Target, a bacterial transketolase C-terminal domain-containing protein: MTEGPVPEEEYVIDFGKGDVKRAGKDVTLIAWGGMVAKSLAVADDLARENIDVEVVDPRTLVPLDRDLLIESVKKTEHVVIAQEAVRRGGVASDLASIIQEEAFDYLDAPIQIVAGKNTPIPYNKSLESSCIPQEEDIAAGVKRAVYADQPVEDLS

Starting nanobody (VHH): QVQLVESGGGSVQAGGSLRLSCAASGTTFRLIAVGWFRQAPGKEREGVAALRVGDGIKYYADSVKGRFTVSLDNAKNTVYLQMNSLKPEDTALYYCAALVSLLDEYGRPKVYDYWGQGTQVTVSA

Predicted complex (target, then binder):
């Protein structure tokens, strides 16, 4: 069996099959596109704080791998969805709706959505990277999900 | 309710091209994702191409990558599959599918899967 780094993702896509990028037991972090790398980095950082993050990329949405998502949610009971786009009009709210309908009884906390930021300043390309979620934003979302039923602490 | 109607199938010689269309119509709805699937006689249905509407990300089966292009005209709610360099192996019944958000009678969004009836593509050697 060959071991070593896999430098690039070259896959035959099995439609309707999501991908568990990192197994975990405490929270399901759903991420796609540019959020996958940031989510994996967050998961590694939070492991040092005894938070075991499962990172799931749904890949195709037609069809959606509902079983994979719901099995992950049943296991971890906490959900965060990270997307680059602002919350309105993005896919995260649609995924949350599916999870709420199919796994509501398993959720220990409200689903957390980490999405692009609206800015009161007119948008321009030099500010584009500052509007998308950063690792700090994703980590805060994970902590909100995991600690939702605990007494208030100064969590960030 | 949403209906998906495919068109553009037919017979073509190997190396030829076809463009499939799938028009989505119905009461107020929003397309979340759209895709094309195919089923050849005696084989299982397989995904061909898909598009996520919100961010425009496209996926392709390895067997069609570089030859097929999926696209969406959002104004017409019509998804297309441009099929170039067709091979006899591409012969199949092609289906359109969509993940759709509809409002229920209380104005709450719900998510549904819809499928078309299919359009035949036949590629002769």

The site was a patch of target loops around W32 and R59 to P63, bordered by helical residues R66, D94 and I98. The binder's CDR2 lay against target F15, W32 and R59 to L61, and its framework F37 covered target V62 and P63. Salt bridges joined binder R30 to target D94 and binder D113 to target R66. Numbering is sequential along each chain, not an antibody scheme. All structures and binding effects here were computed, not measured.

The R52Y/S101Y variant was predicted to lose affinity relative to the start. In CDR2, R52 had packed against target W32 and L61 and hydrogen-bonded to the target R59 backbone, while S101 in CDR3 only grazed target D94. The variant had no reliable pose, so neither tyrosine could be singled out.

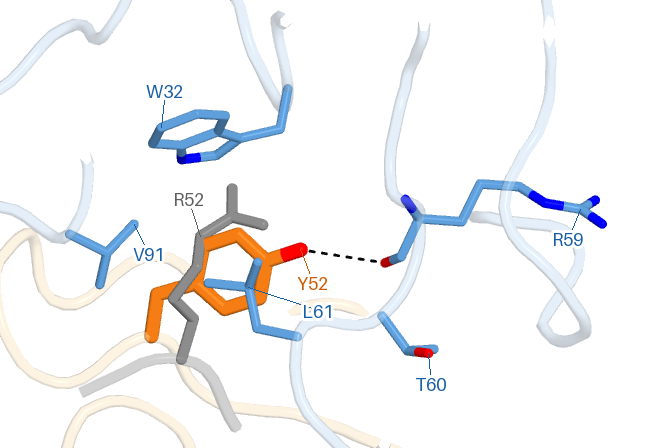
R52Y near target W32, R59 and L61, with the old side chain gray, the new one orange and target residues blue. Throughout, dashed lines are the polar contacts of just the one model drawn; a bond that most other predictions lack is treated as absent in the text.

For A50S/D55E, the predicted outcome was a large gain of affinity. The longer E55 kept the hydrogen bond to target W32 and added packing against it. S50 only brushed target F15, where alanine had packed, and binder A33 lost contact with target V62. These small shifts did not explain so large a gain. This CDR2 pair became the current lead.

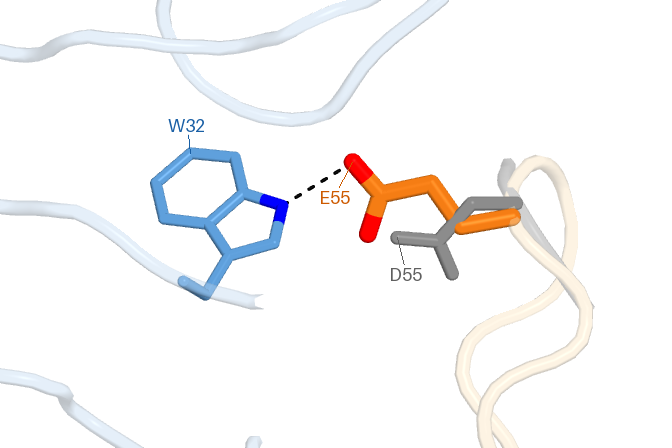
D55E beside target W32.

R52W probably improved binding, according to the model. Tryptophan kept all of arginine's contacts and added target P58 and V91, suggesting that a broad ring filled this largely nonpolar surface better than a flexible, charged chain. Binder S50 now packed against target F15 and T60 and hydrogen-bonded to the V62 backbone, though binder Y59 left F15. The mutation was carried forward.

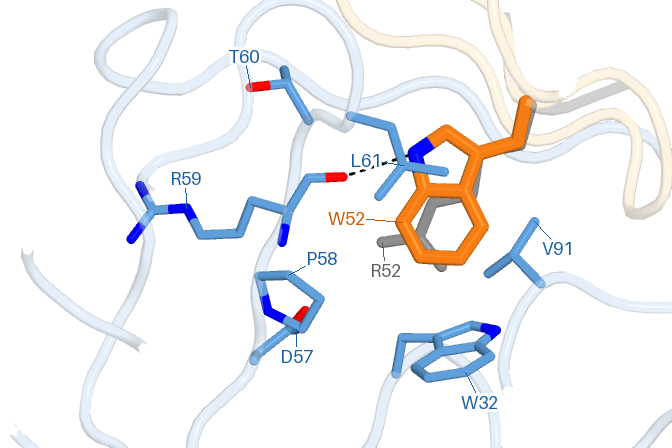
R52W among target W32, P58, R59, L61 and V91.

The A33W/E55N design was expected to lose much of the current lead's affinity. A33 in CDR1 had sat against target L61, and E55 had hydrogen-bonded to target W32. No trustworthy pose emerged. Tryptophan may have been too bulky, or asparagine too short to reach W32.

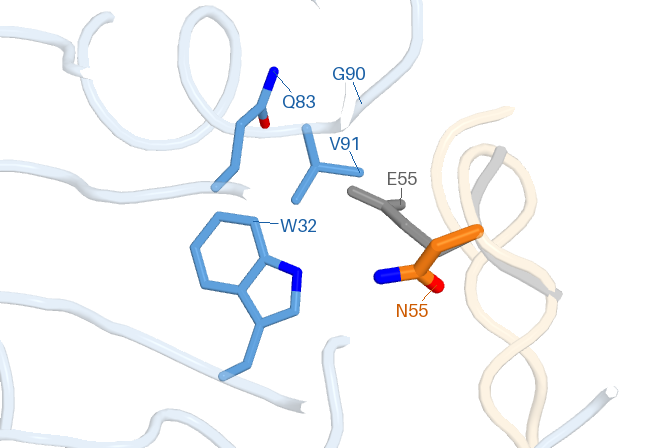
E55N near target W32, Q83 and V91, with the variant laid onto the earlier pose.

G54K gave a large predicted loss of affinity. This CDR2 glycine had lightly touched target G89, whereas lysine found no stable partner. The pose shifted, breaking the bond from binder E55 to target W32 and a salt bridge from binder K110 to target E101. The loop may have needed glycine's small size or backbone freedom.

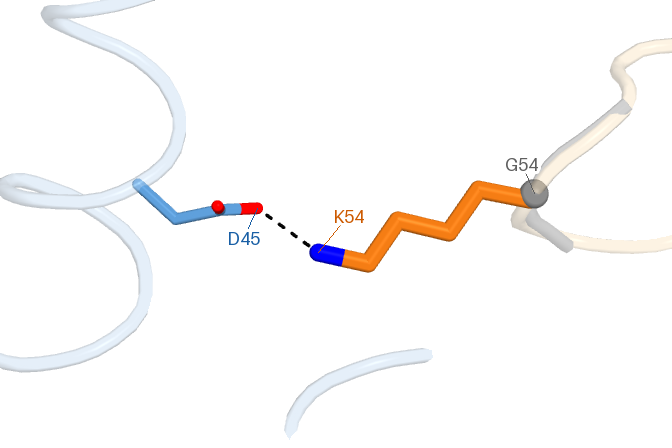
G54K with target D45, the old binder laid onto the new pose.

L99M/Y112K, both in CDR3, probably strengthened binding in the model. L99 had packed against target L61 and V62; methionine kept L61 and traded V62 for L64 and I98. Its longer, unbranched chain seemed suited to reaching across these aliphatic residues. Position 112 made no lasting target contact before or after, which pointed to M99 without isolating it. This became the current lead.

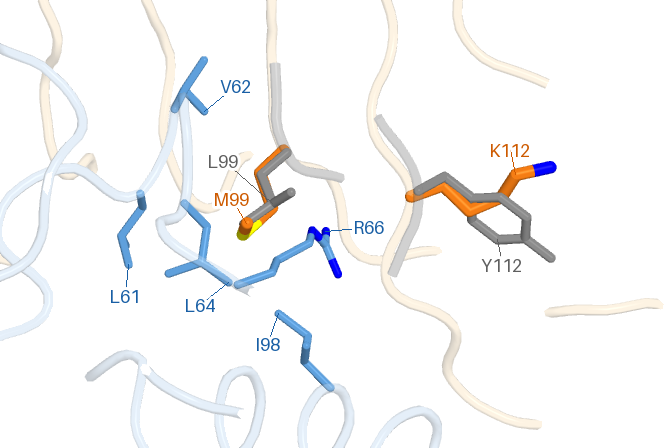
L99M/Y112K, with target L61, V62, L64 and I98.

The I32L/V34S variant was predicted to keep about the same affinity. In CDR1, leucine packed against target V91 and D94 just as isoleucine had, and position 34 only skimmed target V62 as either residue. The current lead stayed.

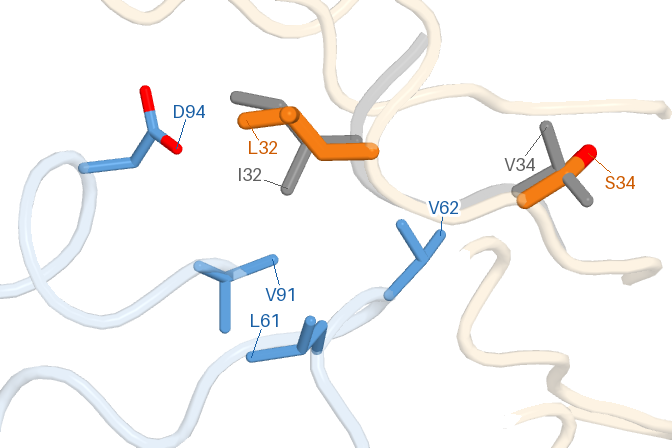
I32L/V34S near target V62, V91 and D94.

For Y59R/A97D, the computed outcome was a loss of affinity. The binder's new arginine kept tyrosine's packing and backbone hydrogen bond with target R59 but gave up target T60. D97 in CDR3 pressed on target V62, which alanine had hardly touched. Despite some new packing nearby, binder S50 and W52 lost their hydrogen bonds to the target backbone. Adjacent positive charges, or a carboxylate against valine, could have been responsible.

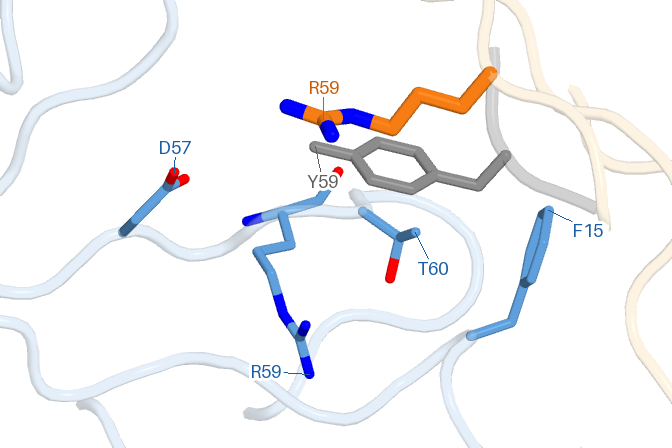
Y59R near target F15, R59 and T60.

S50A/M99L probably weakened binding in the model. Alanine still packed against target F15 but lost T60 and, lacking a hydroxyl, the bond to the V62 backbone. Leucine made only glancing contacts in place of methionine's packing on target L61, L64 and I98. Either reversion could have carried the cost.

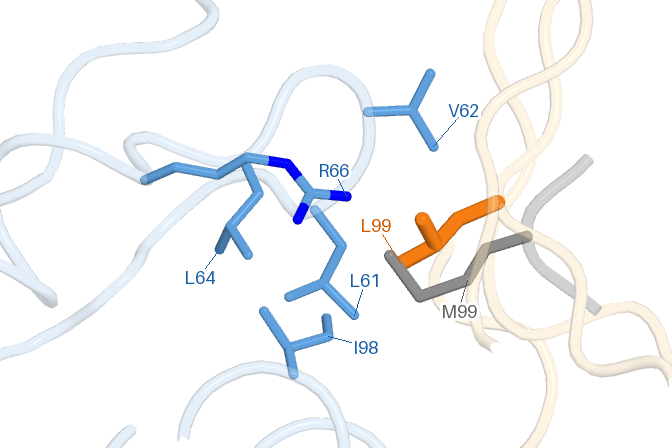
M99L beside target L61, L64 and I98.

The A33Q/A97W variant was predicted to lose affinity sharply. The two alanines had faced target L61 and V62, A97 only loosely, and their replacements left no dependable pose. As with A33W/E55N, crowding at position 33 was plausible but not isolated.

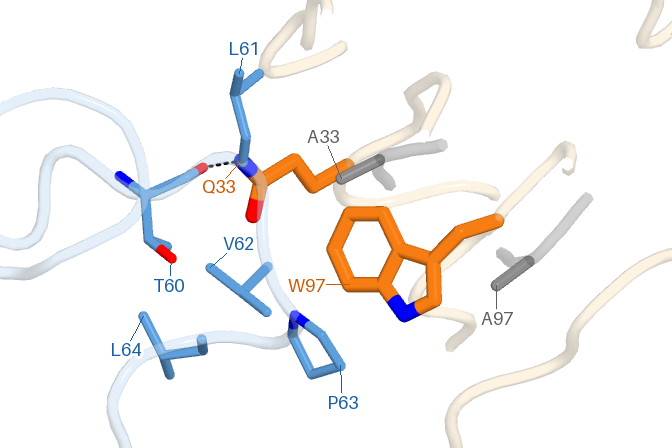
A33Q/A97W near target L61, V62 and P63.

For R30S/M99I, the prediction was a large loss of affinity. Serine could not supply R30's salt bridge to target D94, and the shorter, branched isoleucine may not have spanned target L61, L64 and I98 as methionine had. Without a credible pose, both explanations remained inferences.

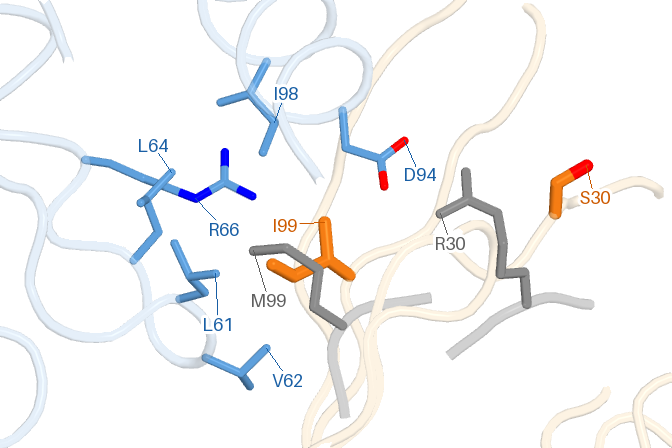
R30S/M99I with target L61, L64, D94 and I98.

W52Q/M99L probably impaired binding severely, by the calculation. Glutamine retained target W32 and V91 but lost P58, L61 and both the packing and the backbone bond at R59. L99 again made only faint contacts. New hydrogen bonds from binder E55 to the backbone of target E84 and A85 evidently did not compensate.

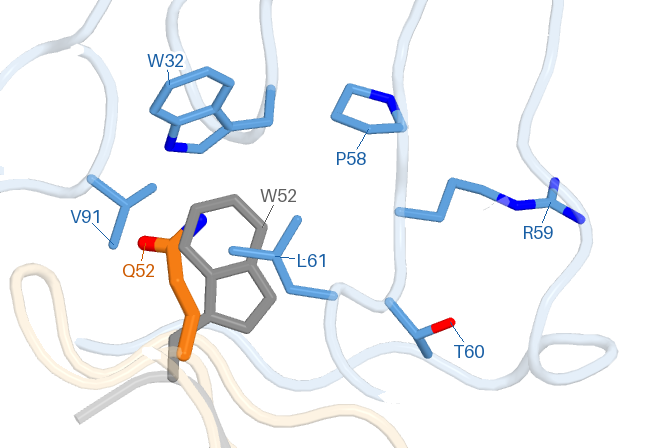
W52Q among target W32, P58, R59, L61 and V91.

The W52R/M99L variant was also expected to bind far more weakly than the current lead. Arginine held target W32, L61, V91 and the R59 backbone bond, but not the packing on P58 and R59. L99 was loose, and binder S50 lost its backbone bond, although binder I57 and K58 reached target Y11 and E10. The result was consistent with the earlier advantage of tryptophan, here combined with the loss of methionine.

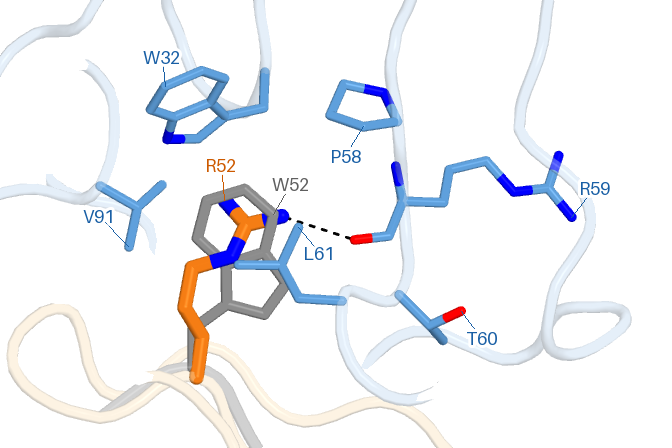
W52R near target W32, P58, R59 and L61.

For Y59E/V111Y, the predicted outcome was little change in affinity. Glutamate gave up Y59's packing on target R59 and T60 and its backbone bond. In CDR3, Y111 kept valine's packing on target D94 and I98, added S97, and hydrogen-bonded to D94 and, through the backbone, to R66. A gain at 111 may have offset a loss at 59. The current lead was retained.

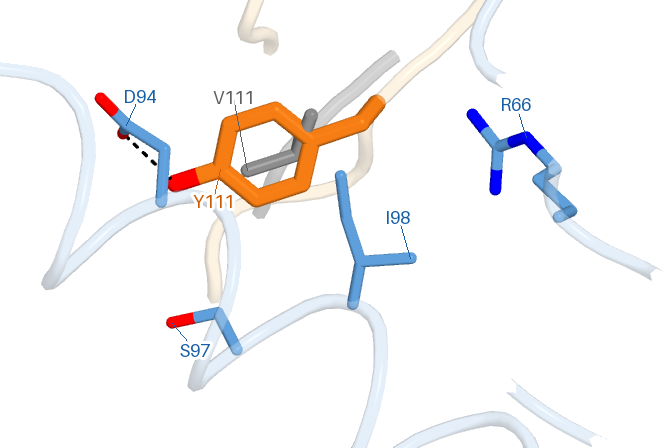
V111Y beside target R66, D94, S97 and I98.

Y59D alone probably caused a steep drop in modelled binding. Aspartate only grazed target F15 and R59, losing tyrosine's packing and backbone bond, and binder W52 slipped off target P58. Neither acid at position 59 formed a salt bridge with target R59, suggesting that ring packing and reach mattered more than opposite charge.

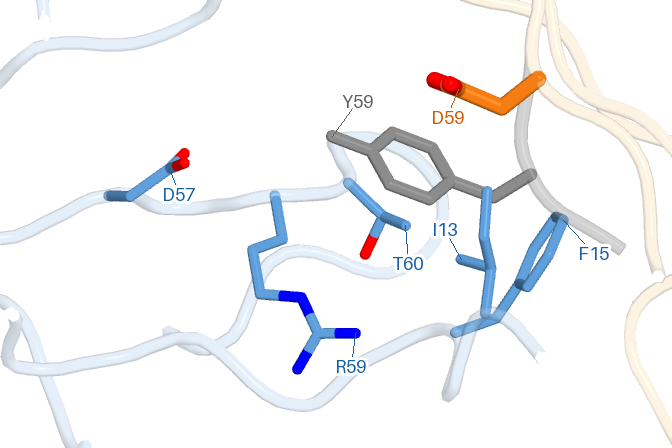
Y59D near target F15, R59 and T60.

The best design overall was A50S/R52W/D55E/L99M/Y112K, with a confidently modelled interface and far stronger predicted binding than the start.

Final nanobody: QVQLVESGGGSVQAGGSLRLSCAASGTTFRLIAVGWFRQAPGKEREGVASLWVGEGIKYYADSVKGRFTVSLDNAKNTVYLQMNSLKPEDTALYYCAAMVSLLDEYGRPKVKDYWGQGTQVTVSA

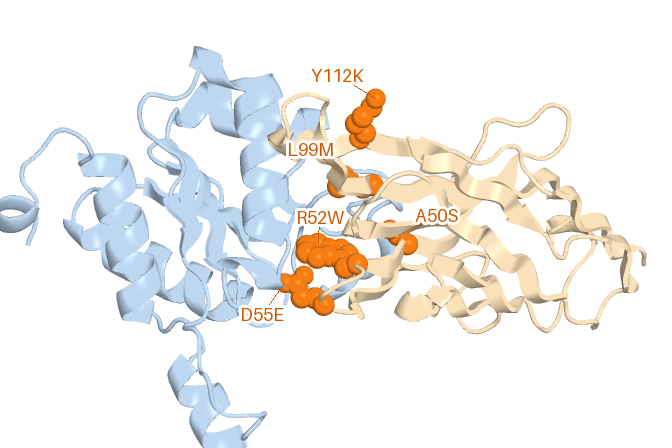
The final complex, with the target pale blue, the binder pale orange and the changed side chains as orange spheres.

The predictions favored a binder that covered the target's R59 to L64 loop with nonpolar side chains and hydrogen-bonded to its backbone. The clearest preferences, each isolated by a single mutation, were tryptophan over arginine at binder position 52, tyrosine over aspartate at 59, and glycine over lysine at 54. Paired mutations supported a small hydroxyl at 50, glutamate at 55 for target W32, and a long, flexible hydrophobic residue at 99 for target L61, L64 and I98.

Around this core, the best design kept binder F37 on target V62 and P63, and salt bridges from binder R30, K110 and D113 to target D94, E101 and R66, respectively. Leucine at binder 32, serine at 34 and tyrosine at 111 appeared tolerable. The predictions argued against charged residues at binder 54 or 59 and, less directly, against enlarging the alanines at 33 and 97, shortening M99 or removing the charge at 30.